Cytidylate kinase from Thermoprotei poses a chemical problem: the site considered here mixes nonpolar side chains with charged ones and exposed backbone. A binder has to cover the oily parts while leaving polar groups with partners or water.

The target sequence is: MERGRGPVIAVSGSPGSGKTTYARYLSEKLGLRFISGGKVFRELAREKGLSLIELNKLASVDPRIDIELERKLLDEAMKGNVVIESHLAGWTLRGVADVLIYVKASLKSRLERISKRENRLIDDVLMETSWREAIEANRFLSLYAIDITDLTHFDIVLDTTYLSEEEAKELLFSLTRAILKKRLMTS

The starting design, a 66-residue helical minibinder, is: MTEEQKKYVKGFPEVLDATLEILDKHGEKYLPAIAKKAAELAEKQKNGMPAEDVMEKLAEFLKSLL

Predicted starting complex, target first:
């Protein structure tokens, strides 16, 4: 299997960390395709003839759904010239991506952002987020031998708790551009 | 790509594909065995085994269950 031409950037982070905003920004600044886990999940639902609600329910009990999602994201990354954003891309695209980015923020910050964005009570967001993260962590360890609490292989780990959106964007673009320049071989 | 990157890119898709095929053929019968092997390899990774070798060995194990 050969990877296509052009840079591949993987952006991961906890829910509410801002990872989608930053990944989209990078794709725009670098002129790359943008693929999110959410977009691929919606495409998978359409392929199976299910609503998003139905697919989410199925994924909670059937490990095939998440495996198919990860396979589709990997296939898109193999085409090159792309920013892939998902909770798990930093691990699943290890070896494919030219730059691996993890975006984090404090739990309090993340819950507040999700609560506001989805117009939901913070306690409900906490319960759902914790449950979903635990399921994903267990599945990754049990099926792939991947410990998603281990961030040591990431090229960039950015805590955005005390950064403005503009500050985080500028830092990520600067660092990403610098790493790409060295890794894609400039004379 | 480095040789390590090439090895990981070969191994991880094989893990995904083999796991799907095991689930299709055998349901959840082998999930406990897979989890045991995965835990062993994760421990070896903590002790210095490269991630690409972990993926290769996991893929080999999964294929033996097909």
């Amino acid at each position: 299997m050969e990877r296509g031409r052009g840079p591949v950037i993987a952006v991961s982070g906890s829910p509410g960390s801002g990872k989608t905003t930053y990944a989209r920004y990078l794709s725009e600044k670098l002129g790359l395709r943008f693929i999110s886990g959410g977009k691929v999940f919606r495409e998978l639902a359409r392929e199976k003839g299910l609503s998003l609600i139905e697919l989410n329910k199925l994924a909670s009990v059937d490990p095939r759904i998440d495996i198919e999602l990860e396979r589709k994201l990997l296939d898109e990354a193999m085409k090159g010239n792309v920013v892939i954003e998902s909770h798990l891309a930093g691990w699943t695209l290890r070896g494919v991506a030219d730059v691996l980015i993890y975006v984090k923020a404090s739990l309090k910050s993340r819950l507040e952002r999700i609560s506001k964005r989805e117009n939901r009570l913070i306690d409900d967001v906490l319960m759902e987020t914790s449950w979903r993260e635990a399921i994903e962590a267990n599945r990754f360890l049990s099926l792939y031998a991947i410990d998603i609490t281990d961030l040591t292989h990431f090229d960039i780990v950015l805590d955005t708790t005390y950064l403005s959106e503009e500050e985080a964007k500028e830092l990520l673009f600067s660092l990403t551009r610098a790493i790409l320049k060295k890794r894609l071989m400039t004379s | 790509m480095t040789e390590e990157q090439k090895k990981y890119v070969k191994g991880f898709p094989e893990v995904l594909d083999a796991t799907l095929e095991i689930l299709d053929k055998h349901g959840e019968k082998y999930l406990p065995a897979i989890a045991k092997k995965a835990a062993e390899l994760a421990e070896k990774q903590k002790n210095g085994m490269p991630a690409e070798d972990v993926m290769e060995k996991l893929a080999e194990f999964l294929k033996s269950l097909l």

Every structure and binding effect described here is computed, not measured. Each trial changes the working design, the best so far, and is compared with it.

## Trial 1: L31V/L58M

What does L31V/L58M do in binder helices 2 and 3? Predicted binding is much weaker. L31 originally grazes target L143 and L58 rests against target Y144, but the variant has no reliable pose, so the loss cannot be traced to either change.

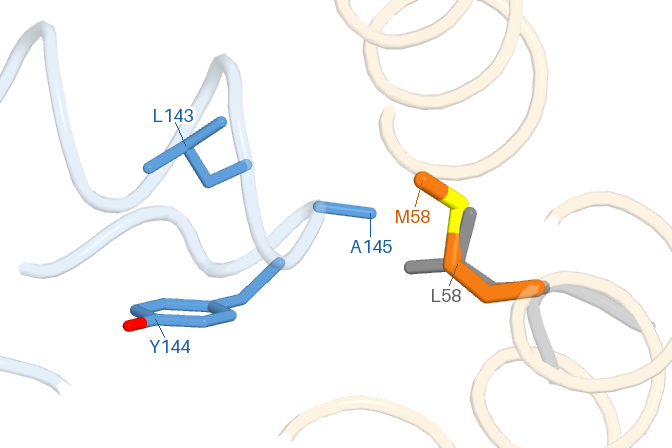
L58M near target L143, Y144 and A145, with the old side chain gray, the new one orange and target residues blue. Each close-up shows one of several predicted models, with close polar atoms joined by dashes; some don't hold up in repeat predictions, and the text doesn't count them.

## Trial 2: F12E/L58M

How does F12E/L58M fare? It falls far behind in the prediction, with no dependable pose. Binder F12, in helix 1, shares target Y144 with L58, so both changes disturb the same patch.

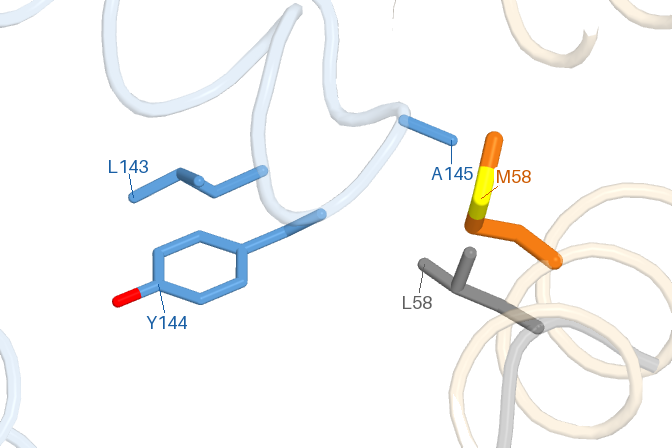
L58M, overlaid on the earlier design's pose, near target L143, Y144 and A145.

## Trial 3: F12E

What about F12E alone? It is predicted to weaken binding greatly, again leaving the pose uncertain. The phenylalanine lies against target T92 and Y144, where glutamate would probably bury a charge. This change suffices for a large loss, while the effect of L58M alone remains unknown.

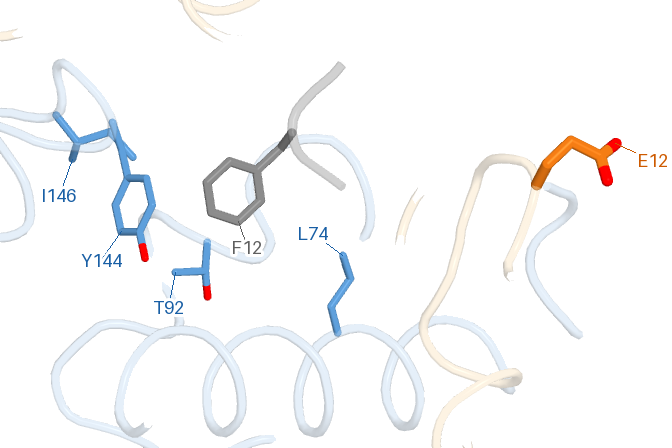
F12E, overlaid on the earlier design's pose, near target L74, T92, Y144 and I146.

## Trial 4: A42I/V54A

What follows from A42I/V54A, in helices 2 and 3? Predicted binding is about the same, and neither is kept. Isoleucine extends position 42's contact from target A145 to L141 and I146, and binder Q45 gains a backbone hydrogen bond to A145. However, position 54 loses its faint touch on A145, and binder A35 and A51 lose their packing. Gains and losses may cancel.

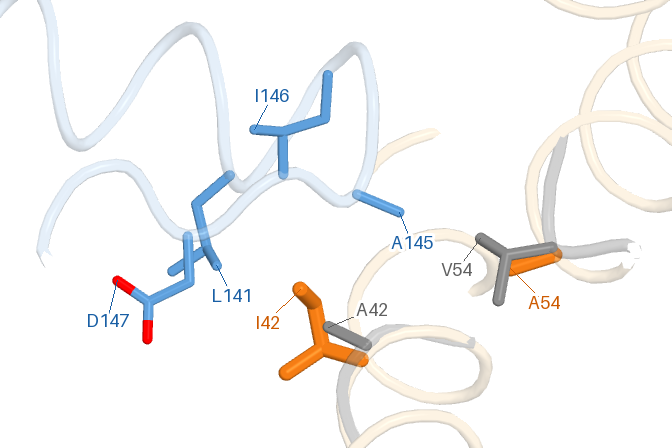
A42I/V54A near target L141, A145, I146 and D147.

## Trial 5: A35S

Does A35S, adding a hydroxyl in helix 2, matter? It is predicted to strengthen binding and joins the working design. Alanine packs against target S142, whereas serine only brushes it. A small polar group may suit this polar neighbor, but the contacts here do not explain the gain.

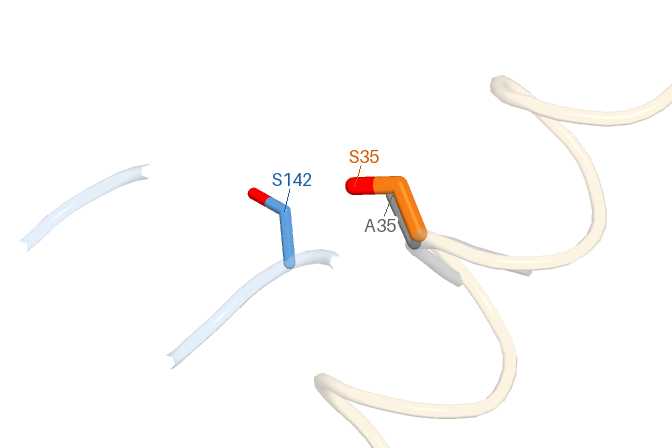
A35S beside target S142.

## Trial 6: D17E

What happens when D17E lengthens an acid in helix 1? Predicted binding is weaker. Both residues form a salt bridge with target R71, and glutamate also packs against it. The contacts show no cause, though the longer chain may lose more freedom when held in place.

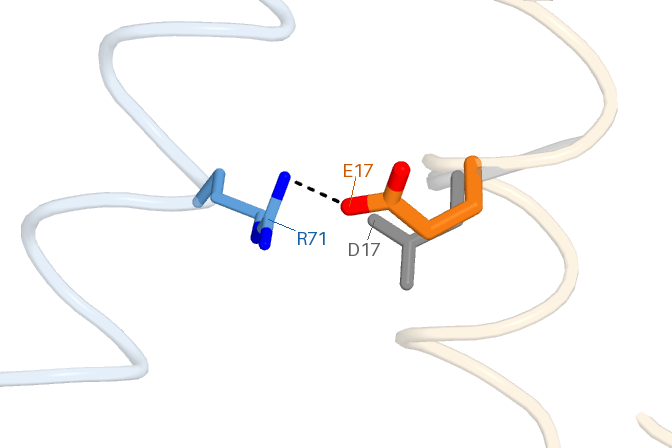
D17E beside target R71.

## Trial 7: Q5Y/F12L

How does Q5Y/F12L affect helix 1? The variant is predicted to bind far more weakly. Tyrosine keeps glutamine's contact with target G95. Leucine retains target T92 but loses Y144, and binder L16 slips from target E70. Losing the ring at position 12 is a plausible cause, consistent with F12E, but Q5Y may contribute.

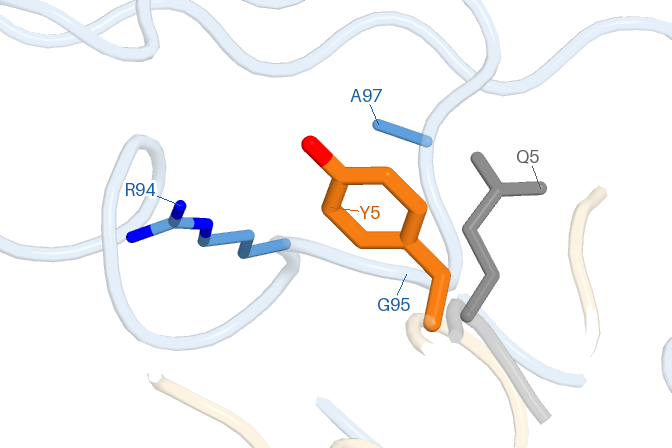
Q5Y near target R94, G95 and A97.

## Trial 8: P13A

What does P13A do within helix 1? It comes out far ahead in the prediction and is carried forward. Proline packs against target L74, while alanine barely reaches L74 and R71. Binder S35 now packs against target S142, and binder M1 against target R3. The likelier benefit is a more regular helix, since alanine restores the backbone hydrogen bond that proline cannot donate.

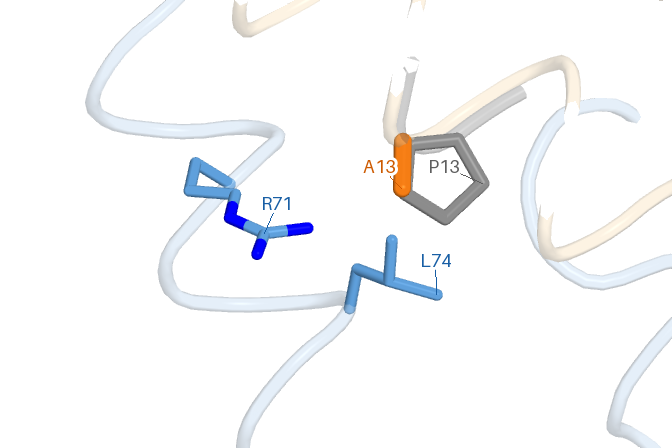
P13A near target R71 and L74.

## Trial 9: A38R

What is the effect of A38R in helix 2? It is predicted to weaken binding. Alanine sits against target S142 and A145; arginine instead meets Y144 and hydrogen-bonds to the L143 backbone. Farther away, binder Q5 trades target G95 for hydrogen bonds to V96 and D98, and binder Y8 loses its bond to the target W91 backbone. The bulk may shift the whole binder.

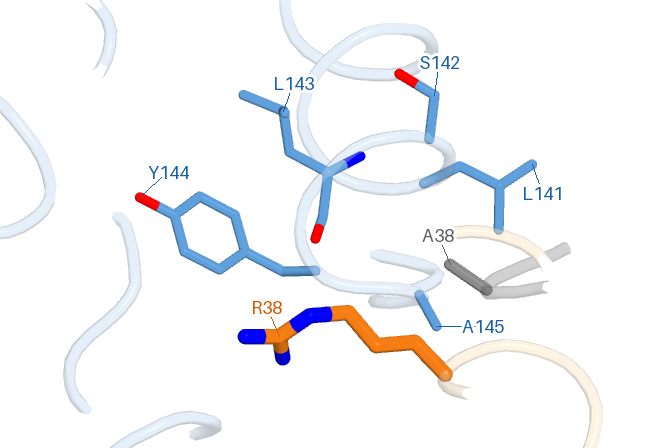
A38R near target L141, S142, L143, Y144 and A145.

## Trial 10: L58E

Where does L58E leave the design? It comes out behind in the prediction. Leucine in helix 3 packs against target Y144, but glutamate only skims Y144 and L143. Binder V15 reaches Y144, while binder A42 loses target A145. A charged group seems a poor cover for this aromatic patch.

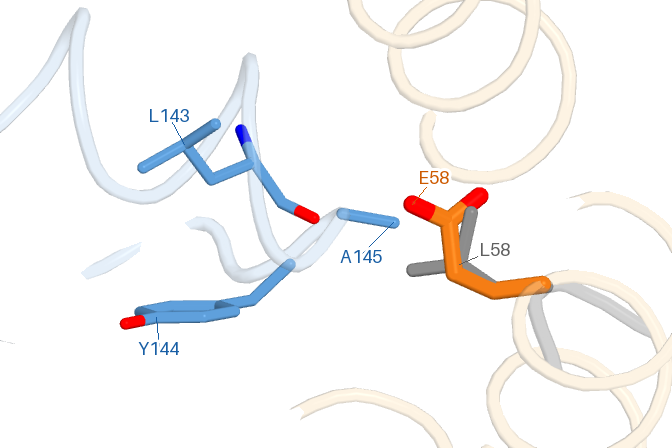
L58E near target L143, Y144 and A145.

## Trial 11: L16E/I34L

What comes of L16E/I34L, in helices 1 and 2? Predicted binding is much weaker. Binder L16 spans target I67, E70, R71 and Y144. Glutamate keeps I67 and Y144 and forms a salt bridge with R71, but brings its negative charge close to E70. Position 34 moves from grazing target S142 to packing against L143. Repulsion and charge burial are plausible causes, although neither change is isolated.

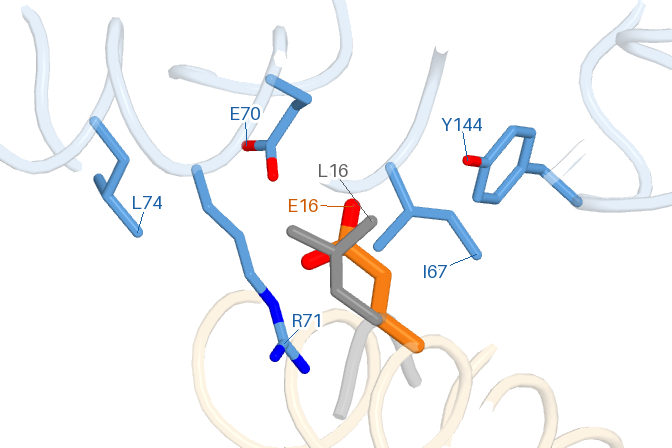
L16E near target I67, E70, R71, L74 and Y144.

## Trial 12: D17Q

How does the neutral amide of D17Q compare? This variant is predicted to bind more weakly. The salt bridge to target R71 becomes a hydrogen bond. Together with D17E, this suggests that both aspartate's charge and its short reach matter.

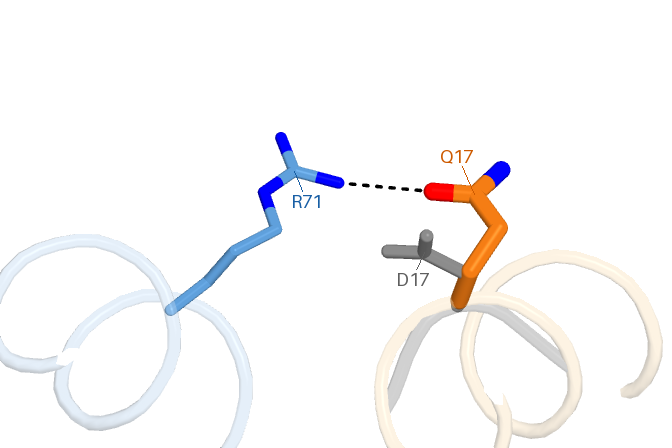
D17Q beside target R71.

## Trial 13: A51D

What does A51D bring to helix 3? Predicted binding is weaker. Alanine's packing against target R94 gives way to a salt bridge, while binder S35 loses its packing on target S142. The new pair may not repay the cost of stripping water from the charges, and aspartate also suits helices less well.

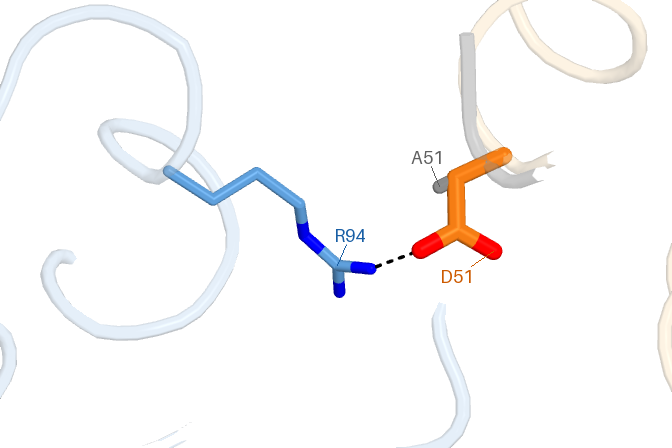
A51D beside target R94.

## Trial 14: L16Y

What happens when L16Y puts a ring in helix 1? The design falls far behind in the prediction. Tyrosine keeps all of leucine's partners and adds target L74, while binder F12 reaches target I146 and binder V15 reaches Y144. The added contacts do not explain the loss. Crowding or a buried hydroxyl might, and both replacements tried here are more polar than leucine.

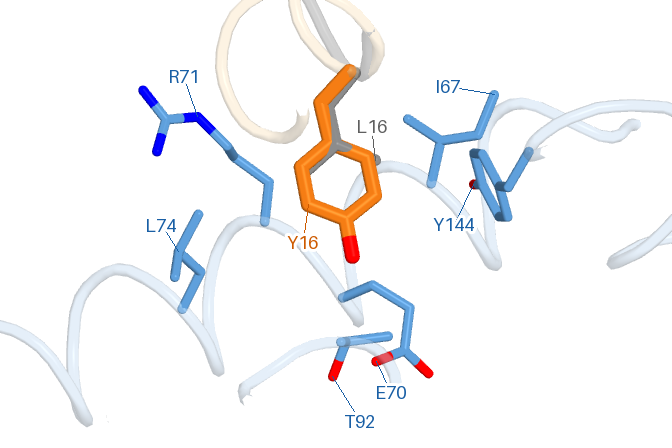
L16Y near target I67, E70, R71, L74, T92 and Y144.

## Trial 15: E28G

Does E28G, removing a side chain from helix 2, make a difference? Predicted binding is essentially unchanged, and the change is not kept. Faint contacts with target V61 and P63 disappear, while binder Y8 picks up target T92. This glutamate appears peripheral.

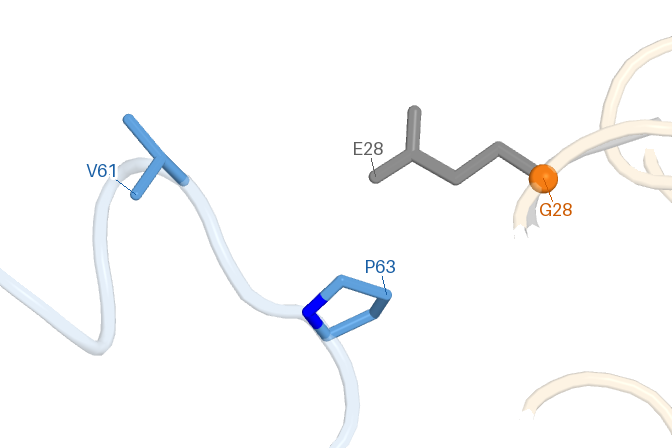
E28G near target V61 and P63.

## Trial 16: T19Q/A39K

How does T19Q/A39K, in helices 1 and 2, turn out? It is predicted to bind more tightly, and both changes are kept. Glutamine preserves threonine's packing on target I67 and adds a hydrogen bond to the L143 backbone. Where alanine hardly meets target L141, lysine lies against it and hydrogen-bonds to N138. Binder Y8 gains target T92, while binder M1 leaves target R3. Both new side chains seem to combine packing with a polar tip, but their separate contributions are unknown.

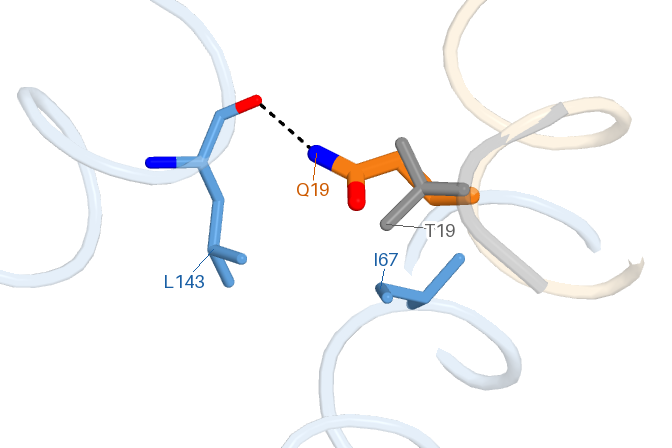
T19Q near target I67 and L143.

## What this target wants

The best design overall carries P13A/T19Q/A35S/A39K. Its predicted binding is much stronger than the start's, and its interface is confidently modelled.

Its sequence is: MTEEQKKYVKGFAEVLDAQLEILDKHGEKYLPAISKKAKELAEKQKNGMPAEDVMEKLAEFLKSLL

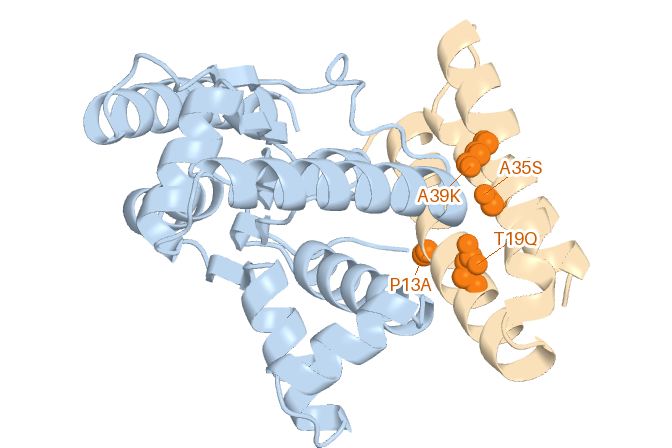
The final complex, with the target pale blue, the binder pale orange and side chains that differ from the start as orange spheres.

The predictions favor a nonpolar center around target Y144: phenylalanine at binder position 12 and leucines at 16 and 58. Helix 1 carries much of the interface, with Y8 and V9 around target G95, and L20 and L23 along target R64. Aspartate is preferred at 17, facing target R71. Binder D24 also pairs with target R64, though it is never varied.

Elsewhere, the predictions favor helix-friendly alanine at 13, alanine at 38 and 51, and serine at 35, which hydrogen-bonds to target S142 in the final model. As a pair, Q19 and K39 offer the reach to pack and hydrogen-bond at once.

The predictions argue against acids in the nonpolar center, tyrosine at 16, arginine at 38 and proline at 13. An extra contact or salt bridge does not by itself mean stronger predicted binding.